How does a protein grip a surface where greasy side chains, charged groups and the exposed backbone of a strand lie side by side? Each calls for different chemistry, and any polar group stripped of water needs a new partner. A nanobody faces this problem on our target, the molybdopterin synthase sulfur carrier subunit from Alphaproteobacteria.

Target sequence: MTKLLFFGRTRDAAGCGEMDCEIPAAIESVADLRAWIASRDPALGAVLAARDIRVAADQCICVNEGASIRGASEIAFMPPLSGG

Starting nanobody: EVQLVESGGGVVQPGGSLRLSCAASGFTFSDYWMHWVRQAPGKGPEWVSSIDPEGIMLLYADSVKGRFTISRDNSKNTLYLQMNSLRPEDTALYYCARTNSRSSSPITNPSGYDYSSQGTLVTVSS

Predicted starting complex, target first:
């Protein structure tokens, strides 16, 4: 089980600040994860697809969409800290 | 016709455990997000937990996180709630509910539940 954390607008879309997920082994990158969530929950996926939503795996900011999320215990979805 | 029938409620001491079951019939259980909701005496409904159709996305209210575990067995059309480390504040009528969508926002849209069970009483008394 991996814990997904949702902040700001992503928390509103998820209806909760966190979700426990069994992420399939085939889901390796940040891009893979966004697509997989959208396939399971289209409404949440649409919000998470926004390019200004950053991802952190175990408190490390993922620098691009190809970054690996394998082995992470927590993955956070964060809108910009400032109005940007 | 859609039916949801829950069981497993009762009286338990603080720190105890109970396992609730919700037997589903009249629909393809494996297509739906399922939910547990509770209503304490004198209070409105409080969302407790949700699980996606395949049982791989799980959500919990902050008040029960780490103590309650939602699960489902699609081969038996049954939803479960394992409640551990029970507290007097968990005393409530517990019922299961279905939405007609794969929505991830069950806590913000109680009108999104199209069917609910009658409820099973859980009493945690010291």
């Amino acid at each position: 089980m991996t814990k997904l954390l949702f902040f700001g607008r992503t928390r509103d879309a998820a209806g909760c600040g966190e979700m426990d997920c069994e992420i399939p082994a085939a889901i390796e990158s940040v891009a893979d994860l966004r697509a997989w969530i959208a396939s399971r929950d289209p409404a949440l996926g649409a919000v998470l697809a926004a390019r200004d939503i950053r991802v952190a795996a175990d408190q490390c900011i993922c620098v691009n969409e190809g970054a690996s999320i394998r082995g992470a215990s927590e993955i956070a979805f964060m809108p910009p800290l400032s109005g940007g | 016709e859609v039916q949801l029938v829950e069981s497993g409620g009762g009286v338990v001491q603080p720190g105890g455990s109970l396992r609730l079951s919700c037997a589903a019939s009249g629909f393809t259980f494996s297509d739906y997000w399922m939910h547990w909701v509770r209503q304490a005496p004198g209070k409105g409904p409080e969302w407790v937990s949700s699980i996606d159709p395949e049982g791989i996305m799980l959500l919990y209210a902050d008040s029960v996180k780490g103590r309650f575990t939602i699960s489902r067995d699609n081969s038996k059309n049954t939803l479960y709630l394992q409640m551990n480390s029970l507290r007097p504040e968990d005393t409530a009528l517990y019922y299961c509910a279905r939405t007609n969508s794969r929505s991830s926002s069950p806590i913000t849209n109680p009108s999104g539940y199209d069917y609910s069970s009658q409820g099973t009483l859980v009493t945690v008394s010291s």

Residues are numbered sequentially along each chain, without an antibody scheme. All structures, and all verdicts on whether binding rises, falls or holds, are computed rather than measured.

In the starting design, binder residues 56 and 58 form backbone hydrogen bonds with the target strand at Glu22 and Asp20, while binder Asp52 and Glu54 form salt bridges with Arg40 on a target helix. Each mutant is made from and compared with the baseline, the best design so far.

What happens with M57Y, L59V and S105T together? Binder Met57 lies against target Met19, Cys21, Trp36 and Arg40, Leu59 touches target Met19, and Ser105 hydrogen-bonds to the backbone of target Ala13.

Result: Predicted affinity decreases, and no reliable binding geometry emerges. Tyrosine may fit poorly where flexible methionine sits, but the three effects cannot be separated.

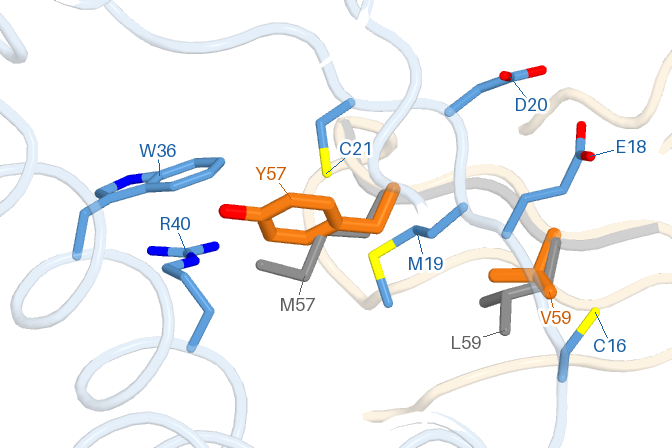
M57Y and L59V are overlaid on the baseline pose, old side chains gray and new ones orange, with target residues including Met19, Trp36 and Arg40 in blue. The close-ups each come from a single predicted structure, whose polar contacts are dashed; the text follows the consensus of the predictions, so the two can differ.

How does the binder respond to D52S, E54M, S103F and S105I? Its two acids pair with target Arg40, Ser103 grazes target Asp41, and Ser105 bonds to target Ala13.

Result: This mutant is expected to be a weaker binder, and its placement is uncertain. Removing both negative charges beside Arg40 is one plausible cause.

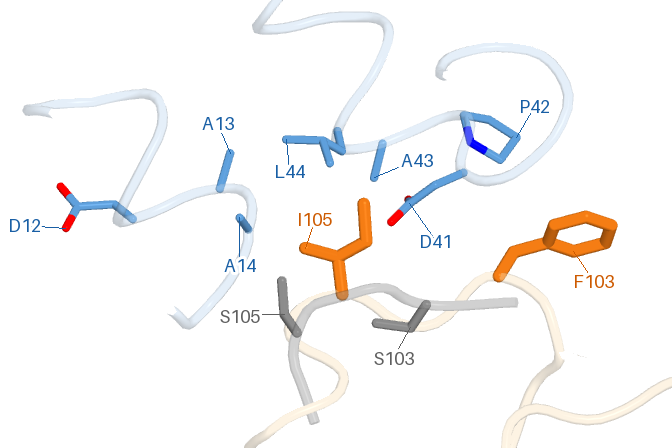
S105I and S103F are overlaid on the baseline pose near target Ala13, Asp41 and Pro42.

What about E54W, I56R and L59F? Binder Glu54 pairs with target Arg40, Ile56 rests on target Glu22 and Trp36, and Leu59 meets target Met19.

Result: The modelled interface deteriorates, leaving no dependable contacts to inspect. Losing an acid while adding an arginine may make this patch less welcoming to Arg40.

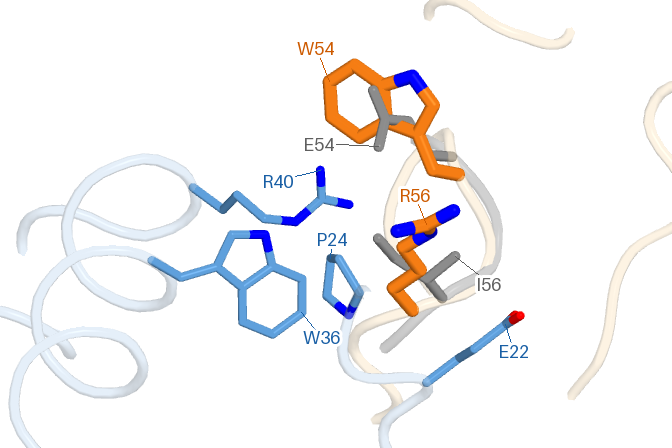
I56R and E54W appear with target Glu22, Pro24, Trp36 and Arg40.

What does I56N do alone? Binder Ile56 pairs its backbone with target Glu22 and leans on that residue and Trp36.

Result: Predicted affinity increases, and this mutant becomes the baseline. Asn56 keeps the same contacts, while binder Trp33 gains a hydrogen bond to the backbone of target Arg40 and Ser105 loses its bond to target Ala13. A polar side chain may better suit the neighborhood of charged Glu22.

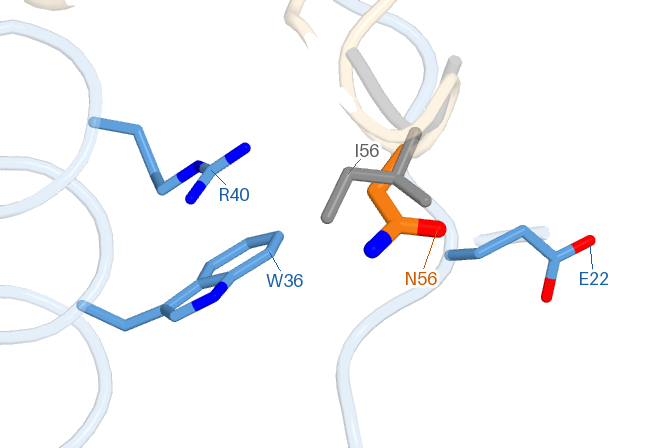
I56N is shown beside target Glu22, Trp36 and Arg40.

Where do W33Y, E54D and S103R lead? Binder Trp33 and Glu54 both lie against target Arg40, and Ser103 now touches target Pro42.

Result: Predicted affinity is much lower, with no trustworthy pose. Shrinking two neighbors of Arg40 could be responsible, as could the added positive charge.

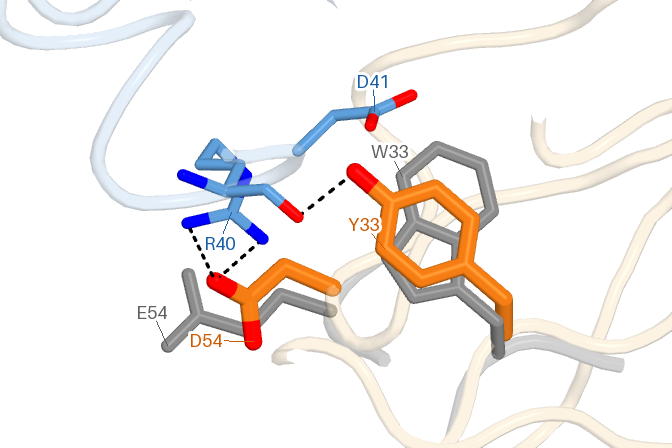
W33Y and E54D are drawn with target Arg40 and Asp41.

What follows from Y32H, N56I and M57F? Binder Tyr32 has no lasting target contact, Asn56 meets target Glu22 and Trp36, and Met57 nestles among target Met19, Trp36, Ile37 and Arg40.

Result: The combination is predicted to diminish binding greatly, and the complex is poorly defined. It undoes the favorable asparagine, and a rigid ring at 57 may add a steric cost.

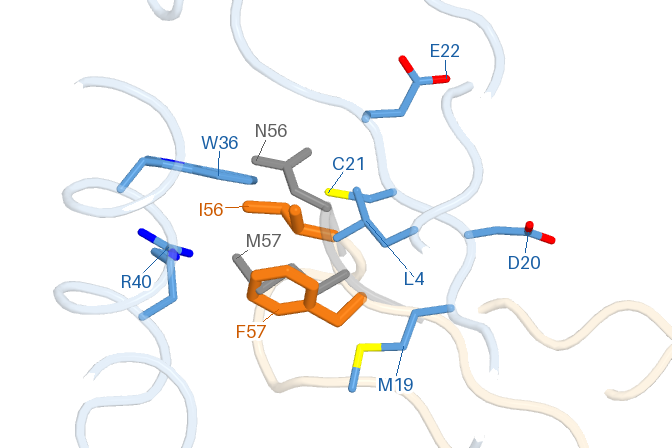
M57F and N56I appear among target residues including Met19, Glu22, Trp36 and Arg40.

How does N56H compare? Binder Asn56 touches target Glu22 and Trp36 and shares a backbone hydrogen bond with the former.

Result: Predicted affinity is essentially unchanged, so Asn56 stays. Histidine preserves the backbone bond and the Trp36 contact but no longer rests on Glu22, which suggests that this packing is dispensable.

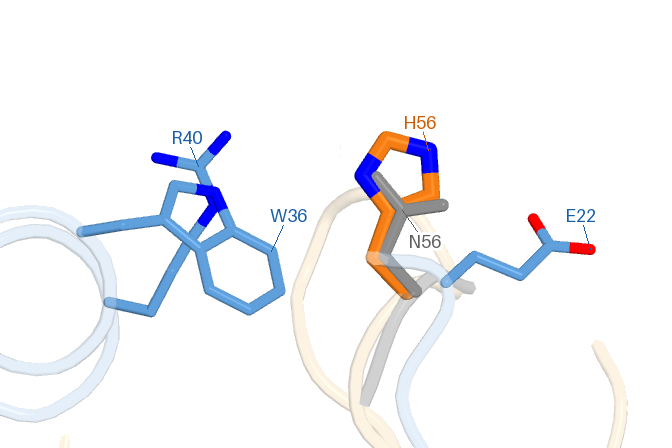
N56H is shown with target Glu22, Trp36 and Arg40.

What if P53V, L59N, R102K and S103P come together? Binder Pro53 brushes target Arg40, Leu59 covers target Cys16 and Met19, Arg102 has no regular partner, and Ser103 touches target Pro42.

Result: The modelled interface deteriorates sharply, and the binder cannot be placed with confidence. A polar amide may be a poor match for two nonpolar, sulfur-bearing side chains, and the proline changes could reshape the loops.

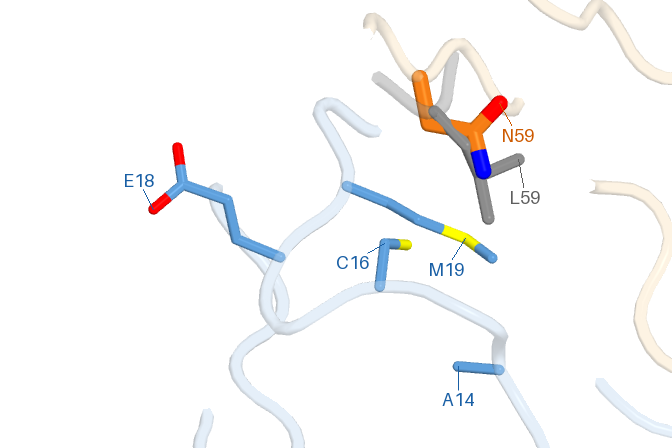
L59N is drawn beside target Ala14, Cys16, Glu18 and Met19.

What difference does the isomer swap L59I make? Binder Leu59 sits against target Cys16 and Met19.

Result: Predicted affinity is lower. Ile59 reaches both residues, but binder Trp47 loses its contact with target Cys16. Branching closer to the backbone probably disturbs the neighboring packing.

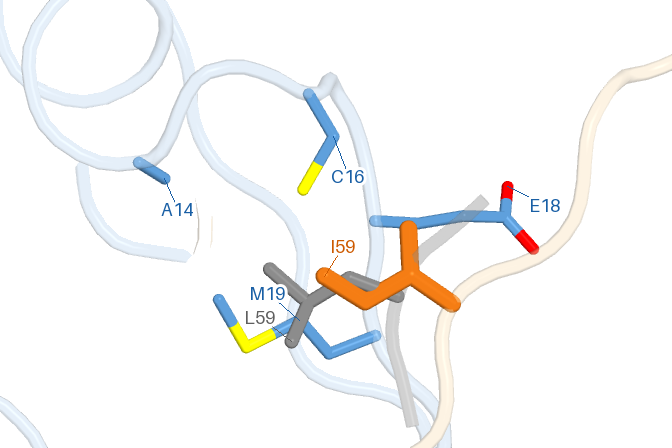
L59I appears with target Ala14, Cys16, Glu18 and Met19.

What is the effect of W33D? Binder Trp33 lies along target Arg40 and hydrogen-bonds to its backbone.

Result: This is expected to be a much weaker binder, without a settled pose. Aspartate could in principle attract arginine, but that apparently cannot replace tryptophan's broad ring and hydrogen-bond donor.

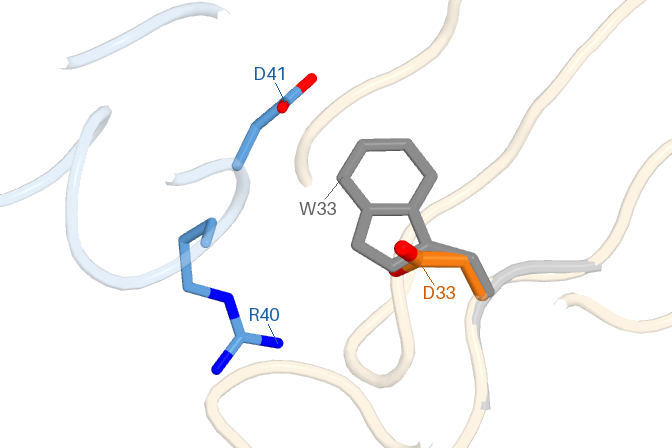
W33D is overlaid on the baseline pose beside target Arg40 and Asp41.

How do E54Q, M57W, S103H and I107W fare? Binder Glu54 touches target Arg40, Met57 sits between the target's strand and helix, Ser103 meets target Pro42, and Ile107 skims target Ala14 and Gly15.

Result: Predicted affinity decreases steeply, and the new contacts cannot be read reliably. Tryptophan may overfill the space at 57, though it is not tested alone.

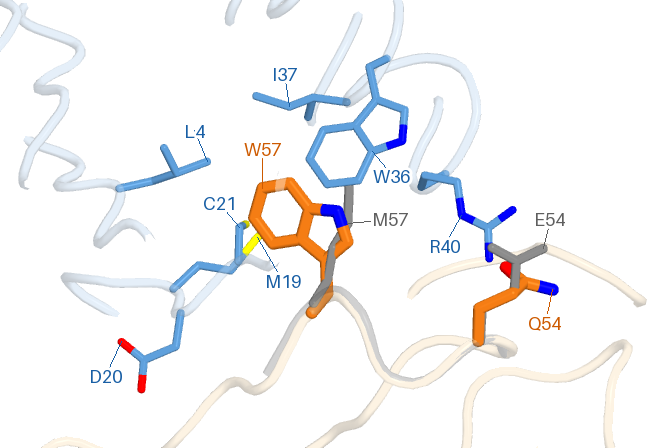
M57W and E54Q are overlaid on the baseline pose near target Met19, Trp36, Ile37 and Arg40.

And L59F, S103L and I107Y? Binder Leu59 contacts target Cys16 and Met19, Ser103 meets target Pro42, and Ile107 only just reaches target Ala14 and Gly15.

Result: The set is predicted to diminish binding severely, with no convincing arrangement of the partners. Crowding at 59 would fit the sensitivity to shape seen with isoleucine, but the other substitutions may contribute.

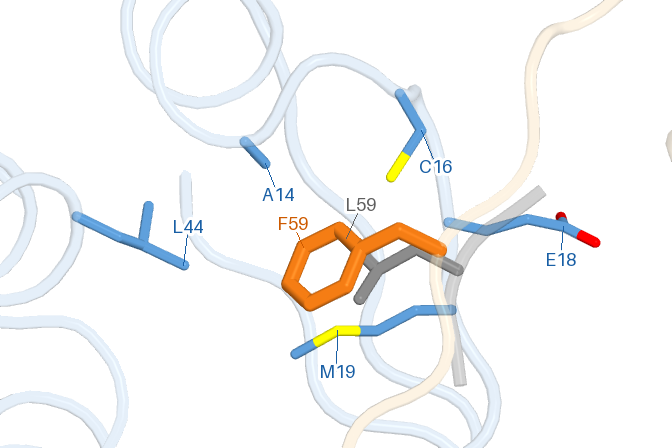
L59F is shown among target Ala14, Cys16, Glu18, Met19 and Leu44.

What comes of S101Y, S103R and T108Y in the binder's long third loop? Ser101 has no consistent partner, Ser103 touches target Pro42, and Thr108 grazes target Asp12 and Gly15.

Result: Predicted affinity is lower. The geometry is too uncertain to say why, although three larger side chains could alter the loop's shape.

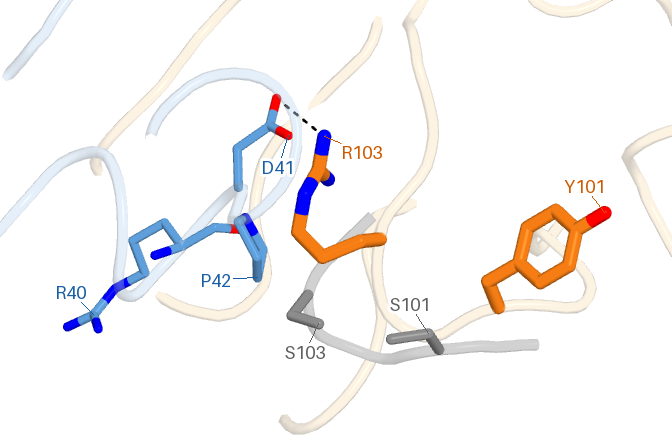
S103R and S101Y appear with target Arg40, Asp41 and Pro42.

What does W33E, with its longer acid, do? Again the residue replaced is binder Trp33, which rests on target Arg40 and bonds to its backbone.

Result: The modelled interface deteriorates greatly and has no clear geometry. Extra reach does not rescue an acid, suggesting that the ring matters more here than an opposite charge.

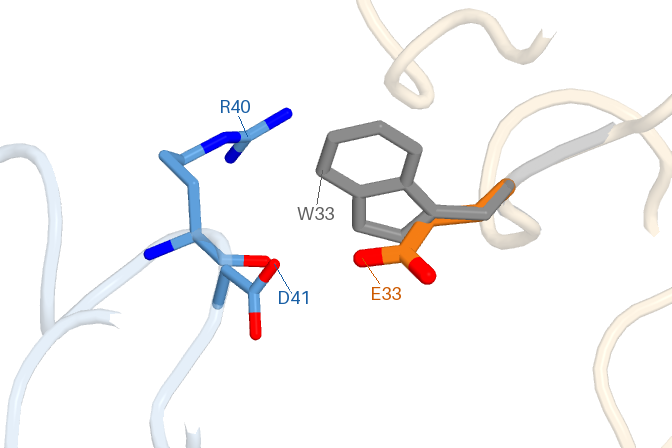
W33E is overlaid on the baseline pose next to target Arg40 and Asp41.

What happens with N56S, L58F and P110I? Binder Asn56 contacts target Glu22 and Trp36, Leu58 pairs its backbone with target Asp20, and Pro110 makes no sustained contact.

Result: Predicted affinity is much higher, and all three substitutions enter the baseline. Phe58 keeps the backbone bond and adds packing against target Met1 and Asp20. Ser56 retains its backbone bond and the Trp36 contact, while Ile110 finds no stable partner. Elsewhere, binder Pro106 meets target Ala13, Thr108 bonds to the backbone of target Gly15, and Leu59 leaves target Cys16. Both the added aromatic surface and a resettled loop may help, but neither is isolated.

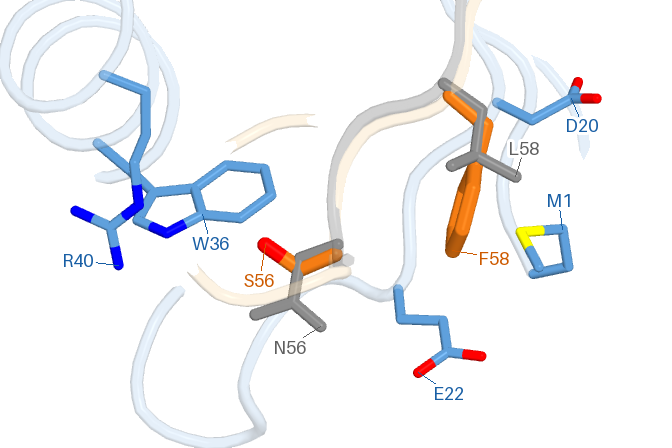
N56S and L58F are drawn with target Met1, Asp20, Glu22, Trp36 and Arg40.

How about E54D, S56N, N100G and N109D? Binder Glu54 forms a salt bridge with target Arg40, Ser56 engages target Glu22 and Trp36, and neither asparagine steadily touches the target.

Result: The four are predicted to boost binding and are carried forward. Asp54 keeps the salt bridge, and Asn56 regains packing on Glu22. That contact may contribute, as might indirect effects of Gly100 and Asp109, which still lack steady target partners.

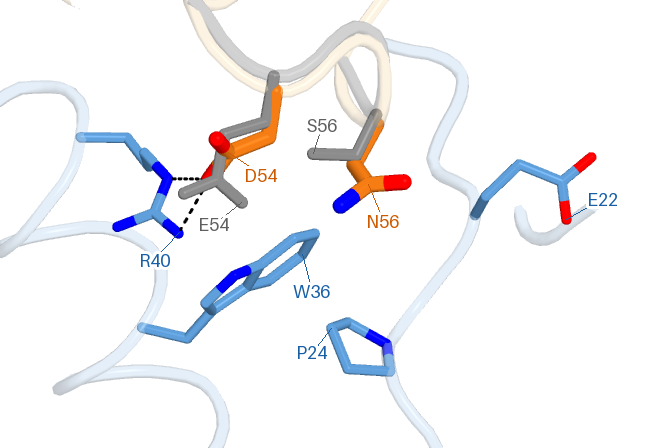
S56N and E54D appear beside target Glu22, Pro24, Trp36 and Arg40.

What does W33Y do by itself? Binder Trp33 still lies against target Arg40 and bonds to its backbone.

Result: Predicted affinity decreases sharply, so Trp33 stays. Tyrosine nevertheless makes both interactions. Binder Trp47 loses target Cys16, while binder Met57 and Leu59 pick up target Cys21 and Cys16, respectively. These contacts do not explain so large a loss, though tryptophan's larger ring may cover Arg40 better.

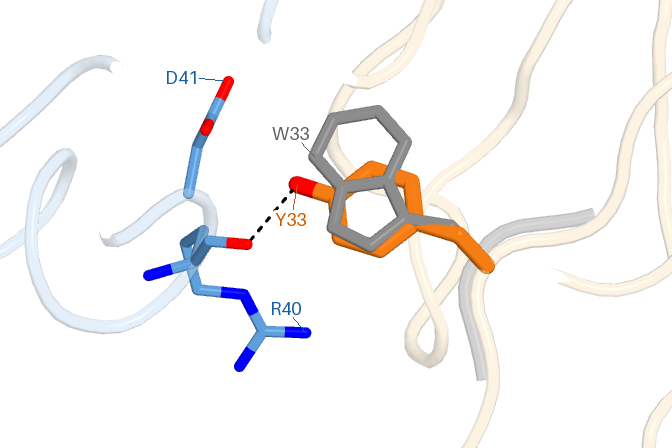
W33Y is shown with target Arg40 and Asp41.

The best design overall carries E54D, I56N, L58F, N100G, N109D and P110I. It is expected to be a much stronger binder than the start, and its interface is modelled with confidence.

Final sequence: EVQLVESGGGVVQPGGSLRLSCAASGFTFSDYWMHWVRQAPGKGPEWVSSIDPDGNMFLYADSVKGRFTISRDNSKNTLYLQMNSLRPEDTALYYCARTGSRSSSPITDISGYDYSSQGTLVTVSS

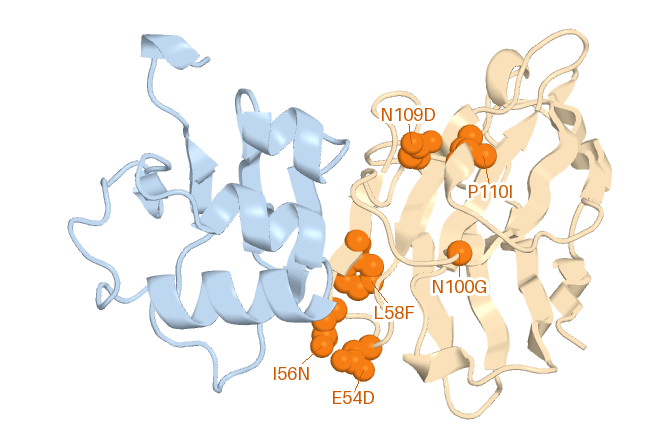
The whole final complex has the target in pale blue and the binder in pale orange, with side chains that differ from the start as orange spheres.

What, then, does this target want? Around target Arg40, the predictions favor tryptophan at binder position 33 and acids at 52 and 54. Along the target strand, they favor backbone pairing through a polar residue such as asparagine at 56 and through phenylalanine at 58, although the latter is only tested alongside other substitutions. Between strand and helix, they favor the binder's flexible Met57, with Leu59 against target Met19. Binder Trp47 on target Cys16, Lys65 paired with target Glu18, and Pro106 and Thr108 around target Ala13 and Gly15 complete the interface.

The predictions argue most directly against acids or tyrosine at 33 and isoleucine at 59. On the less certain evidence of combined substitutions, they also discourage aromatic rings at 57, the other replacements tried for Leu59, and removing the acids that face target Arg40.